# Designing an antibody Fv against a Bordetella DUF1488 family protein

Target sequence: MFDETARFSPNPKGVAFAFDDRGGDPCVGWVSVDALAELMGKDLSQSEALAAYEKHFCRIHAIVERKISVSQGSRVFVEDLFGA

Starting Fv, with heavy (HC) and light (LC) chains each numbered sequentially: VH: EVQLQESGPSLVKPSQTLSLTCSVTGDSVTKHAWSWIRKFPGNKLEYMGYILRDGSSGYHPSLKSRISITRDTSKNQHYLQLSSVTTEDTATYYCANPDFEYWGEGTLVTVSA VL: DIVLTQSPATLSVTPGDSVSLSCRASQSVAGLLHWYQQKSHESPRLLIKYASELESGIPSRFSGSGSGTDFTLSINSVETEDFGMYFCQQDLFSPLTFGGGTKLEIK

Computed backbone of the complex, before any changes:
């Protein structure tokens, strides 16, 4: 489930969130507003960025888990969403 | 509503550059990222790459040395170029949005001597 | 690259039958598995995203299940408009990959 307490983080602009991974261990993550804007196809206000995270949380959380598993951190950028 | 239409030559000779256009109507080409996908004979689909709203592009690793995805905002179009083609590049080529909710009609390109 | 293996390659049925199509990933893709339909001479159409989330406008006779490596697309009571190709696609790992497809055809 998405983190209902996710919050906008202004420097750098993104949405910070927490969730339990597939093994039940707590994870924290962050997704850039630019990444969320690419998913939504428009520039986003703070409230729209939070809504975009809620809409796409399955993908964002899975990417965080993947990145953590290979020691690449827990931040999601545009490059992490597009498969090149 | 966004609509996408691929255009370009249907026949290309080996070693030439395949050049395709995706024309976007119903919204500005700069308001979305766009992707190219191709479908080979035998129903194999391959993701080729993307162009982002800021104009930067990313490519499938196997195509990186010979692919280019660009756009022209004044014509509301984005483009695929694939150089040094072989008969193995024969496929139907599609443009789509990143979530693959909207696809163009596709255009068959045959690479043949 | 993540290989998605779809089975069976061809499924021949009579309208009204219920069917299941399989997609197996070479390693876990978590829930980032999506299903597409492509009819003859048409572009692909998104049916199911995130393994089980029905896309807006898709009939409720379609459903999806699974997580990790094993995924299923089910069609309850196939209609004549359902014949065509079905593809699964993962987007957890770069590059994005598609399955080889299952052809659903009339018996």
């Amino acid at each position: 489930m998405f983190d209902e307490t996710a919050r906008f983080s202004p420097n750098p602009k993104g949405v910070a969130f927490a969730f339990d991974d597939r093994g039940g261990d707590p994870c924290v993550g962050w997704v850039s507003v630019d990444a969320l804007a690419e998913l939504m196809g428009k520039d986003l206000s703070q409230s729209e960025a939070l809504a975009a995270y809620e809409k796409h949380f399955c993908r964002i959380h899975a990417i965080v888990e993947r990145k953590i598993s290979v020691s690449q951190g827990s931040r999601v950028f545009v490059e992490d969403l597009f498969g090149a | 509503e966004v609509q996408l239409q691929e255009s370009g030559p249907s026949l290309v000779k080996p070693s030439q550059t395949l050049s395709l256009t995706c024309s976007v109507t119903g919204d500005s080409v700069t308001k979305h990222a766009w992707s190219w996908i191709r479908k080979f004979p035998g129903n194999k689909l391959e993701y080729m790459g993307y162009i982002l709203r800021d104009g930067s592009s990313g490519y499938h690793p196997s195509l990186k040395s010979r692919i280019s995805i660009t756009r022209d905002t004044s014509k509301n179009q984005h483009y695929l170029q694939l150089s040094s083609v072989t008969t193995e590049d024969t496929a139907t080529y599609y443009c789509a949005n990143p979530d693959f909710e909207y696809w163009g009609e596709g255009t068959l390109v045959t690479v043949s001597a | 690259d993540i290989v998605l293996t779809q089975s069976p390659a061809t499924l021949s049925v009579t309208p009204g039958d219920s069917v299941s199509l399989s997609c197996r990933a070479s390693q876990s893709v978590a829930g980032l598995l999506h299903w597409y339909q492509q009819k003859s001479h048409e572009s692909p159409r998104l049916l199911i995203k995130y393994a089980s989330e029905l896309e807006s406008g898709i009939p409720s006779r379609f459903s999806g299940s699974g997580s990790g490596t094993d995924f299923t697309l089910s069609i309850n009571s196939v209609e004549t408009e359902d014949f065509g190709m079905y593809f699964c696609q993962q987007d957890l790992f770069s590059p994005l990959t598609f399955g080889g497809g299952t052809k659903l055809e009339i018996k």

All structures and binding changes here are a computational model's predictions, not measurements.

## CDR-H2 and CDR-L3

Step 1. HC Y59, in CDR-H2, only grazes the target's last residue, A84. What does HC Y59R do?

Result: Predicted binding is essentially unchanged, and the starting design remains the reference. Arginine also just brushes target A84, so this position probably contributes little with either side chain.

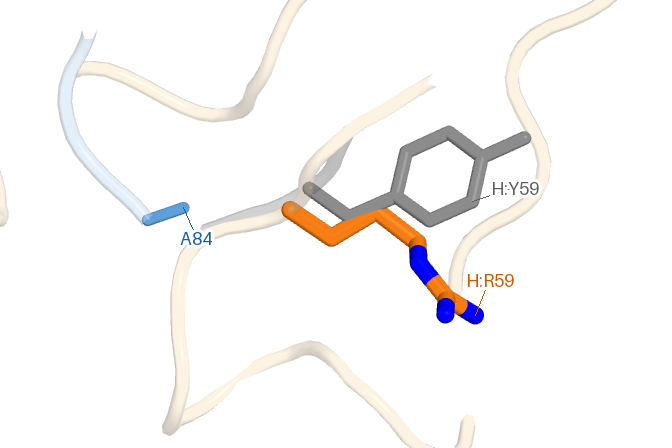
HC Y59R near target A84, with the old side chain gray, the new one orange and target residues blue. Throughout, dashed lines are the polar contacts of just the one model drawn; the text follows the consensus of the predictions, so the two can differ.

Step 2. LC S94, in CDR-L3, rests against target G83. How does LC S94A fare?

Result: The variant is predicted to bind better and becomes the reference. Alanine keeps the same contact, so the contacts do not explain the gain. Possibly it avoids the cost of burying an unpaired hydroxyl.

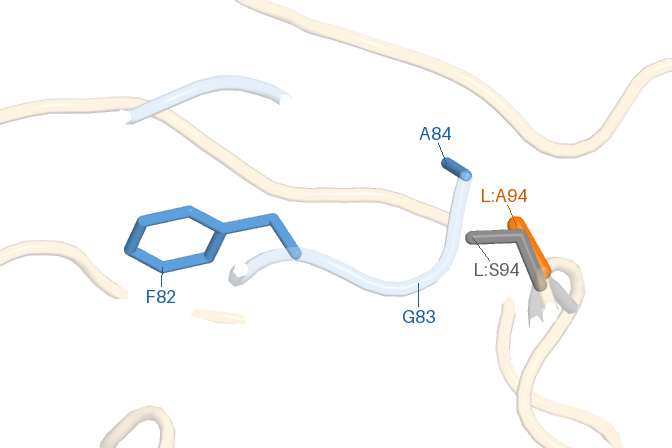
LC S94A beside target F82, G83 and A84.

Step 3. LC L92, in CDR-L3, lies against the target's helical residues A62, I63 and R66, and its backbone hydrogen-bonds to that arginine. What follows from LC L92I?

Result: The replacement is predicted to impair binding and is dropped. The model finds no reliable placement for the variant. Isoleucine is similarly hydrophobic but branches closer to the backbone, which may fit this helix poorly.

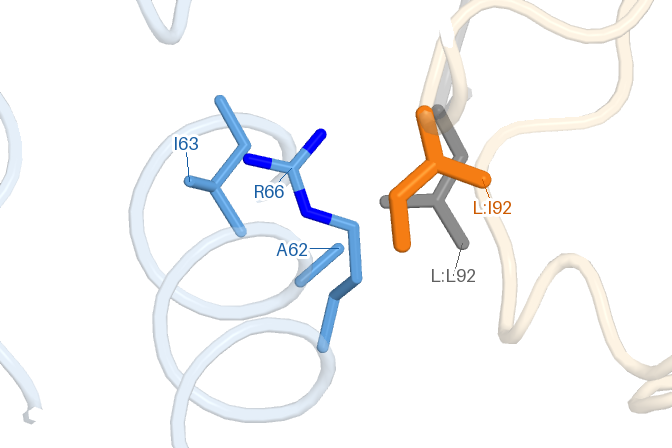
LC L92I with target A62, I63 and R66.

Step 4. HC L52, in CDR-H2, touches target E38, V78 and F82. What is the effect of HC L52A?

Result: By the model, this design is more likely to bind, and it becomes the reference. Alanine retains only the contact with target F82, while LC A94 shifts from target G83 to A84. A smaller side chain may let the surrounding loops settle more comfortably.

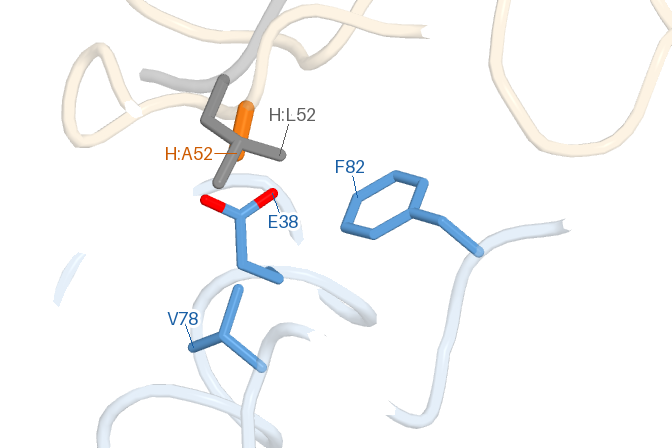
HC L52A with target E38, V78 and F82.

Step 5. Next door, HC R53 forms a salt bridge with target D43, hydrogen-bonds to the backbone of target A37 and touches target E38, G41 and K42. Its own backbone also bonds to E38. What happens with HC R53K?

Result: The variant is predicted to bind far worse and is discarded. Its bound arrangement is uncertain. Lysine preserves the charge, so the loss suggests that arginine's reach and flat, hydrogen-bonding guanidinium group matter.

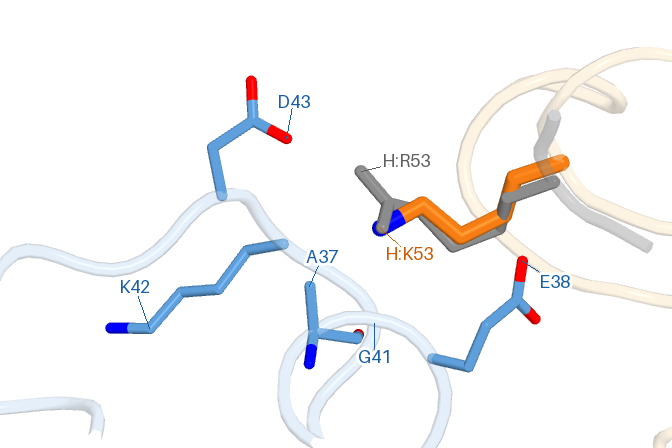
HC R53K, laid onto the earlier design's pose, with target A37, E38, G41, K42 and D43.

## CDR-H3 and neighbouring loops

Step 6. In CDR-H3, HC P98 touches target F82, while HC D99 has no lasting target contact. How does HC P98L + D99E compare with the reference?

Result: The pair is predicted to improve binding greatly, and both replacements are carried forward. HC L98 reaches target E38 and L39 as well as F82, and HC E99 forms a salt bridge with target R59. Broader nonpolar packing and a longer acidic side chain could both help, but this step cannot separate them.

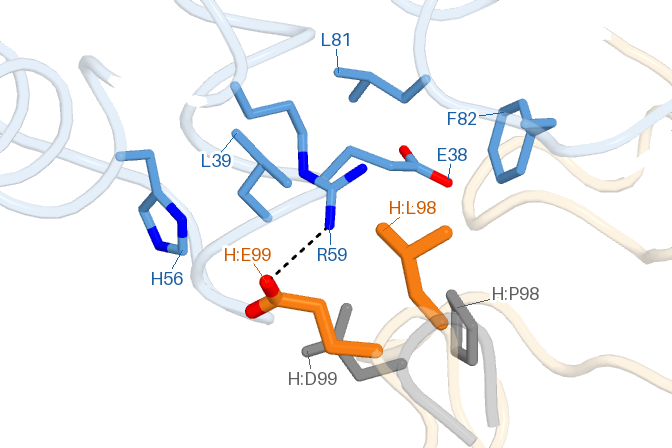
HC P98L + D99E with target E38, L39, H56, R59, L81 and F82.

Step 7. HC R53 now pairs with the target acids E38 and D43, and HC L98 nestles against target E38, L39 and F82. What comes of HC R53D + L98N?

Result: The model rates this design much less likely to bind, so the reference stands. No dependable complex emerges. Aspartate probably repels the target acids, and asparagine puts a polar amide against hydrophobic side chains. Either or both could be responsible.

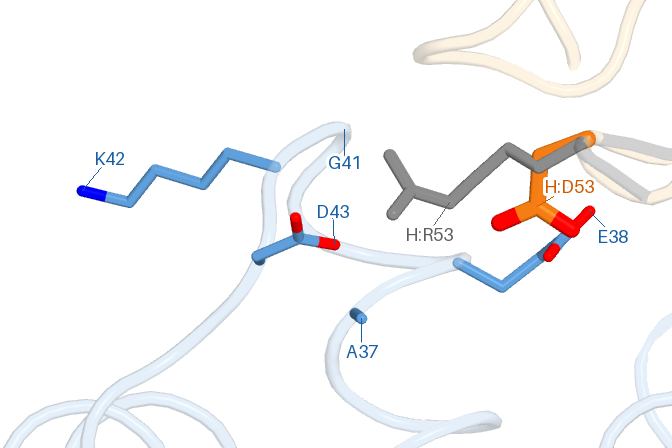
HC R53D, laid onto the earlier design's pose, with target A37, E38, G41, K42 and D43.

Step 8. LC Y50, in CDR-L2, lies against target C58 and R59 and hydrogen-bonds to the latter. LC D91, in CDR-L3, forms a salt bridge with the same arginine. What does LC Y50I + D91S do?

Result: Binding is predicted to be far worse, and neither replacement is kept. Isoleucine merely skims target C58, and serine target L81. HC Y47 and HC Y50 also lose contacts at the target's C-terminus, although LC A94 gains a hold on target G83. Taking polar partners from target R59 is a likely cause, with each replacement's share unresolved.

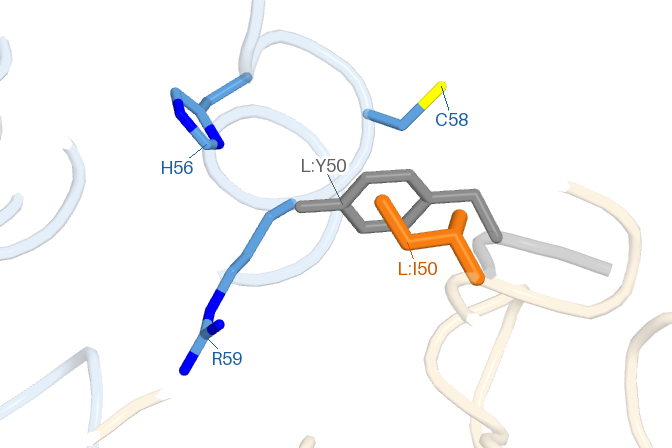
LC Y50I with target H56, C58 and R59.

## Around the target's C-terminus and the R59 helix

Step 9. LC P95, in CDR-L3, makes only glancing contact with target G83. How does LC P95L affect the design?

Result: It is predicted to impair binding severely and is set aside. The model cannot settle on a bound structure. Proline restricts the backbone, so its value may lie in shaping the loop that presents its neighbours to the target.

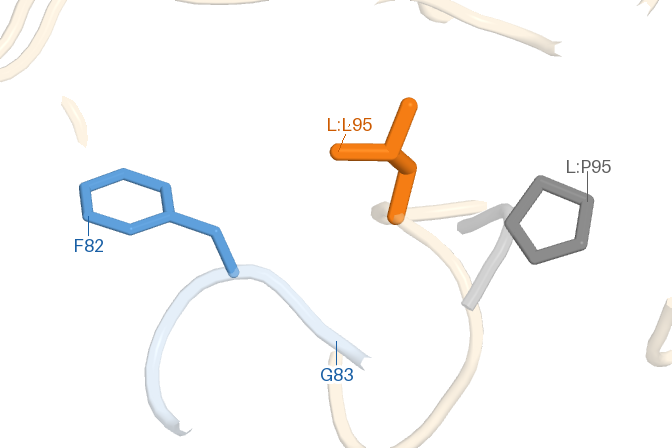
LC P95L near target F82 and G83.

Step 10. LC L32, in CDR-L1, sits against target R59 and A62. What happens with LC L32F?

Result: The variant is far less likely to bind, by the model, and leucine stays. There is no trustworthy pose to inspect, but a rigid aromatic ring may be too bulky for the space beside this helix.

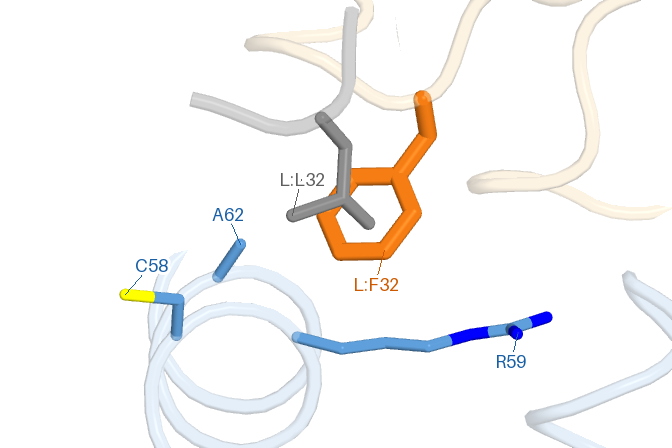
LC L32F with target C58, R59 and A62.

Step 11. LC A30, in CDR-L1, brushes target R22 and A62. LC L96, in CDR-L3, touches target G83, and their backbones share a hydrogen bond. How does LC A30S + L96I fare?

Result: The design is predicted to bind about as well as the reference, which is retained. Serine lightly touches target A62 and E65. Isoleucine stays against target G83 without the hydrogen bond, while LC A94 gains contact with that glycine and HC H32 with target G41. These small shifts may cancel out.

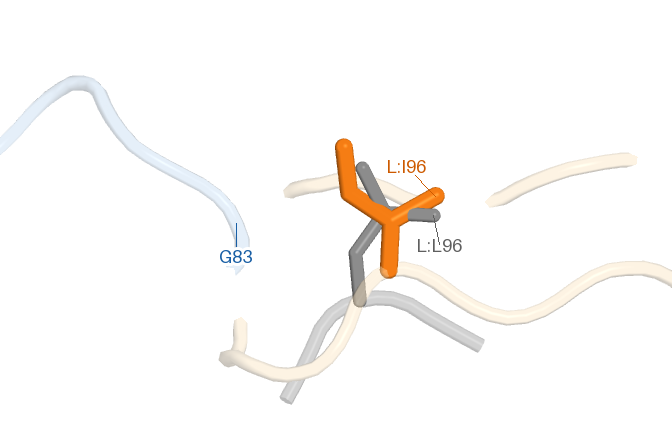
LC L96I beside target G83.

Step 12. HC A33, in CDR-H1, touches target F82. What follows from HC A33R?

Result: This variant is predicted to bind much worse and is rejected. Arginine still touches target F82 and adds a salt bridge with target E38. However, HC Y50 and HC A52 lose target F82, and HC Y47 loses target G83. The large side chain appears to disrupt packing that is worth more than the new charge pair.

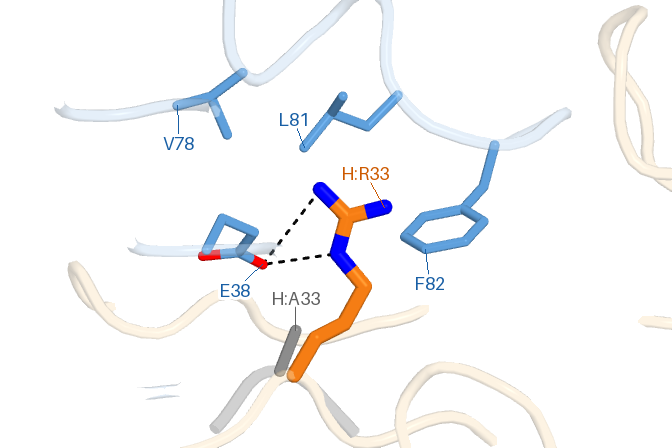
HC A33R with target E38, V78, L81 and F82.

Step 13. LC A94, in CDR-L3, rests on target A84. What is the effect of LC A94Y?

Result: By the model, binding becomes much less likely, so alanine remains. The complex cannot be placed with confidence. With alanine ahead of serine and far ahead of tyrosine, this site seems to suit a small, nonpolar side chain.

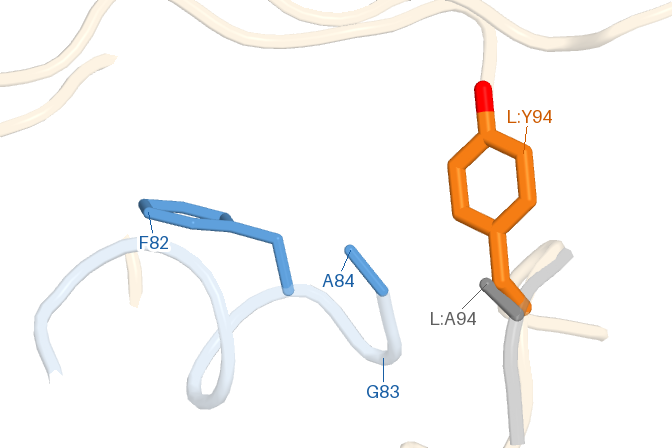
LC A94Y with target F82, G83 and A84.

## Target R59 and the G41–D43 loop

Step 14. HC E99, in CDR-H3, forms a salt bridge with target R59. What does HC E99D, a return to the starting residue, do?

Result: The reversal is predicted to impair binding, and glutamate is kept. Aspartate, shorter by a methylene, hardly reaches target R59, and the salt bridge disappears. This isolates a benefit of glutamate alongside HC L98, probably owing to its length.

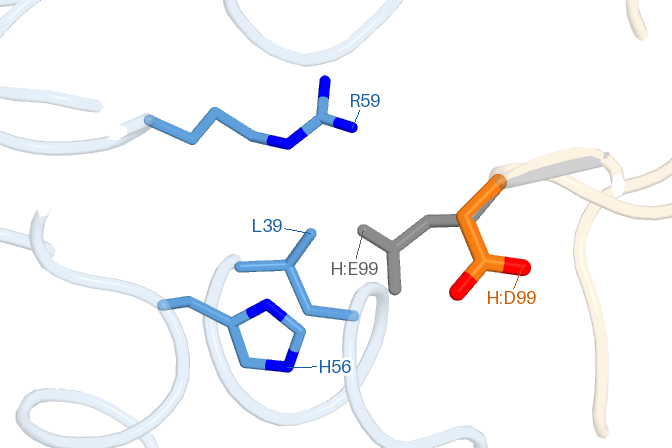
HC E99D with target L39, H56 and R59.

Step 15. HC K31, in CDR-H1, grazes target G41 and K42. How does HC K31Q compare?

Result: The design is predicted to bind better and becomes the reference. Glutamine only skims target G41, K42 and D43. Elsewhere, HC H32 gains contact with target G41, and HC E99 with target L39 and H56, while HC A33 loses target F82 and HC R53 its salt bridge to target E38. Removing a positive charge near target K42 may ease the approach, though these mixed changes leave the cause uncertain.

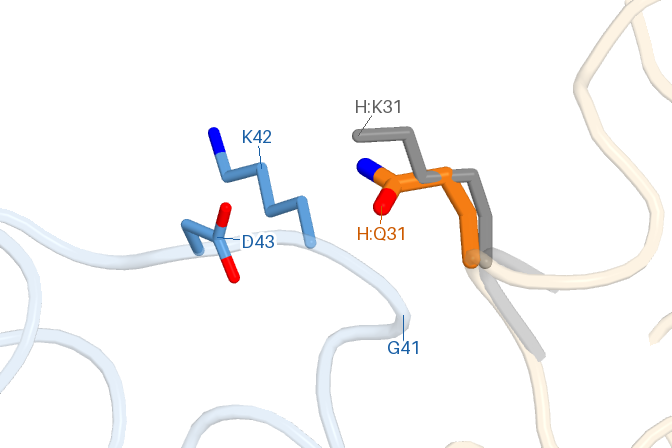
HC K31Q with target G41, K42 and D43.

Step 16. LC Y50, in CDR-L2, now touches target H56, C58 and R59, hydrogen-bonding to the histidine and the arginine. What happens with LC Y50V?

Result: Predicted binding stays about level, and the reference keeps tyrosine. Valine contacts only target C58, but LC K49 no longer sits close to the like charge of target R59, which may offset the lost bonds. This tolerance points toward LC D91S as the costlier replacement in step 8, although isoleucine need not behave like valine.

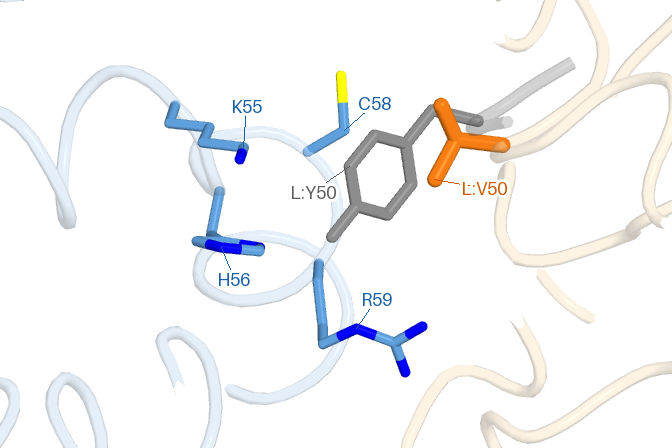
LC Y50V with target K55, H56, C58 and R59.

## The whole interface

The best design comes from step 15. It carries HC K31Q + L52A + P98L + D99E and LC S94A, and is predicted to bind far better than the starting Fv.

Final sequence: VH: EVQLQESGPSLVKPSQTLSLTCSVTGDSVTQHAWSWIRKFPGNKLEYMGYIARDGSSGYHPSLKSRISITRDTSKNQHYLQLSSVTTEDTATYYCANLEFEYWGEGTLVTVSA VL: DIVLTQSPATLSVTPGDSVSLSCRASQSVAGLLHWYQQKSHESPRLLIKYASELESGIPSRFSGSGSGTDFTLSINSVETEDFGMYFCQQDLFAPLTFGGGTKLEIK

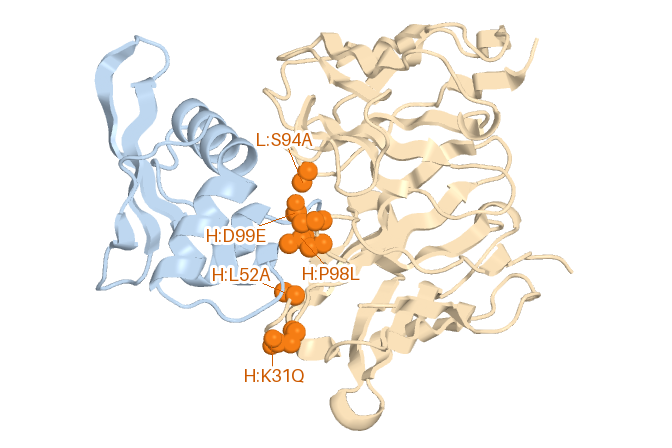
The final complex, with the target pale blue, the binder pale orange and side chains that differ from the start as orange spheres.

The predictions favor complementary charges with the reach to meet their partners: arginine at HC 53 for target D43 and its neighbours, and glutamate at HC 99, probably together with aspartate at LC 91, for target R59. At the edge, neutral glutamine is preferred to lysine at HC 31.

For packing, they favor leucines at LC 32 and LC 92 along the target helix from R59 to R66, and probably leucine at HC 98 against target L39 and F82. Around the target's C-terminus, where HC Y47 and HC Y50 also lie, they favor small alanines at HC 33, HC 52 and LC 94, with proline at LC 95.

They argue against added bulk at HC 33, LC 32 and LC 94, and against the seemingly conservative HC R53K, HC E99D and LC L92I. On this target, side-chain length and shape appear to matter even when charge and hydrophobicity are preserved.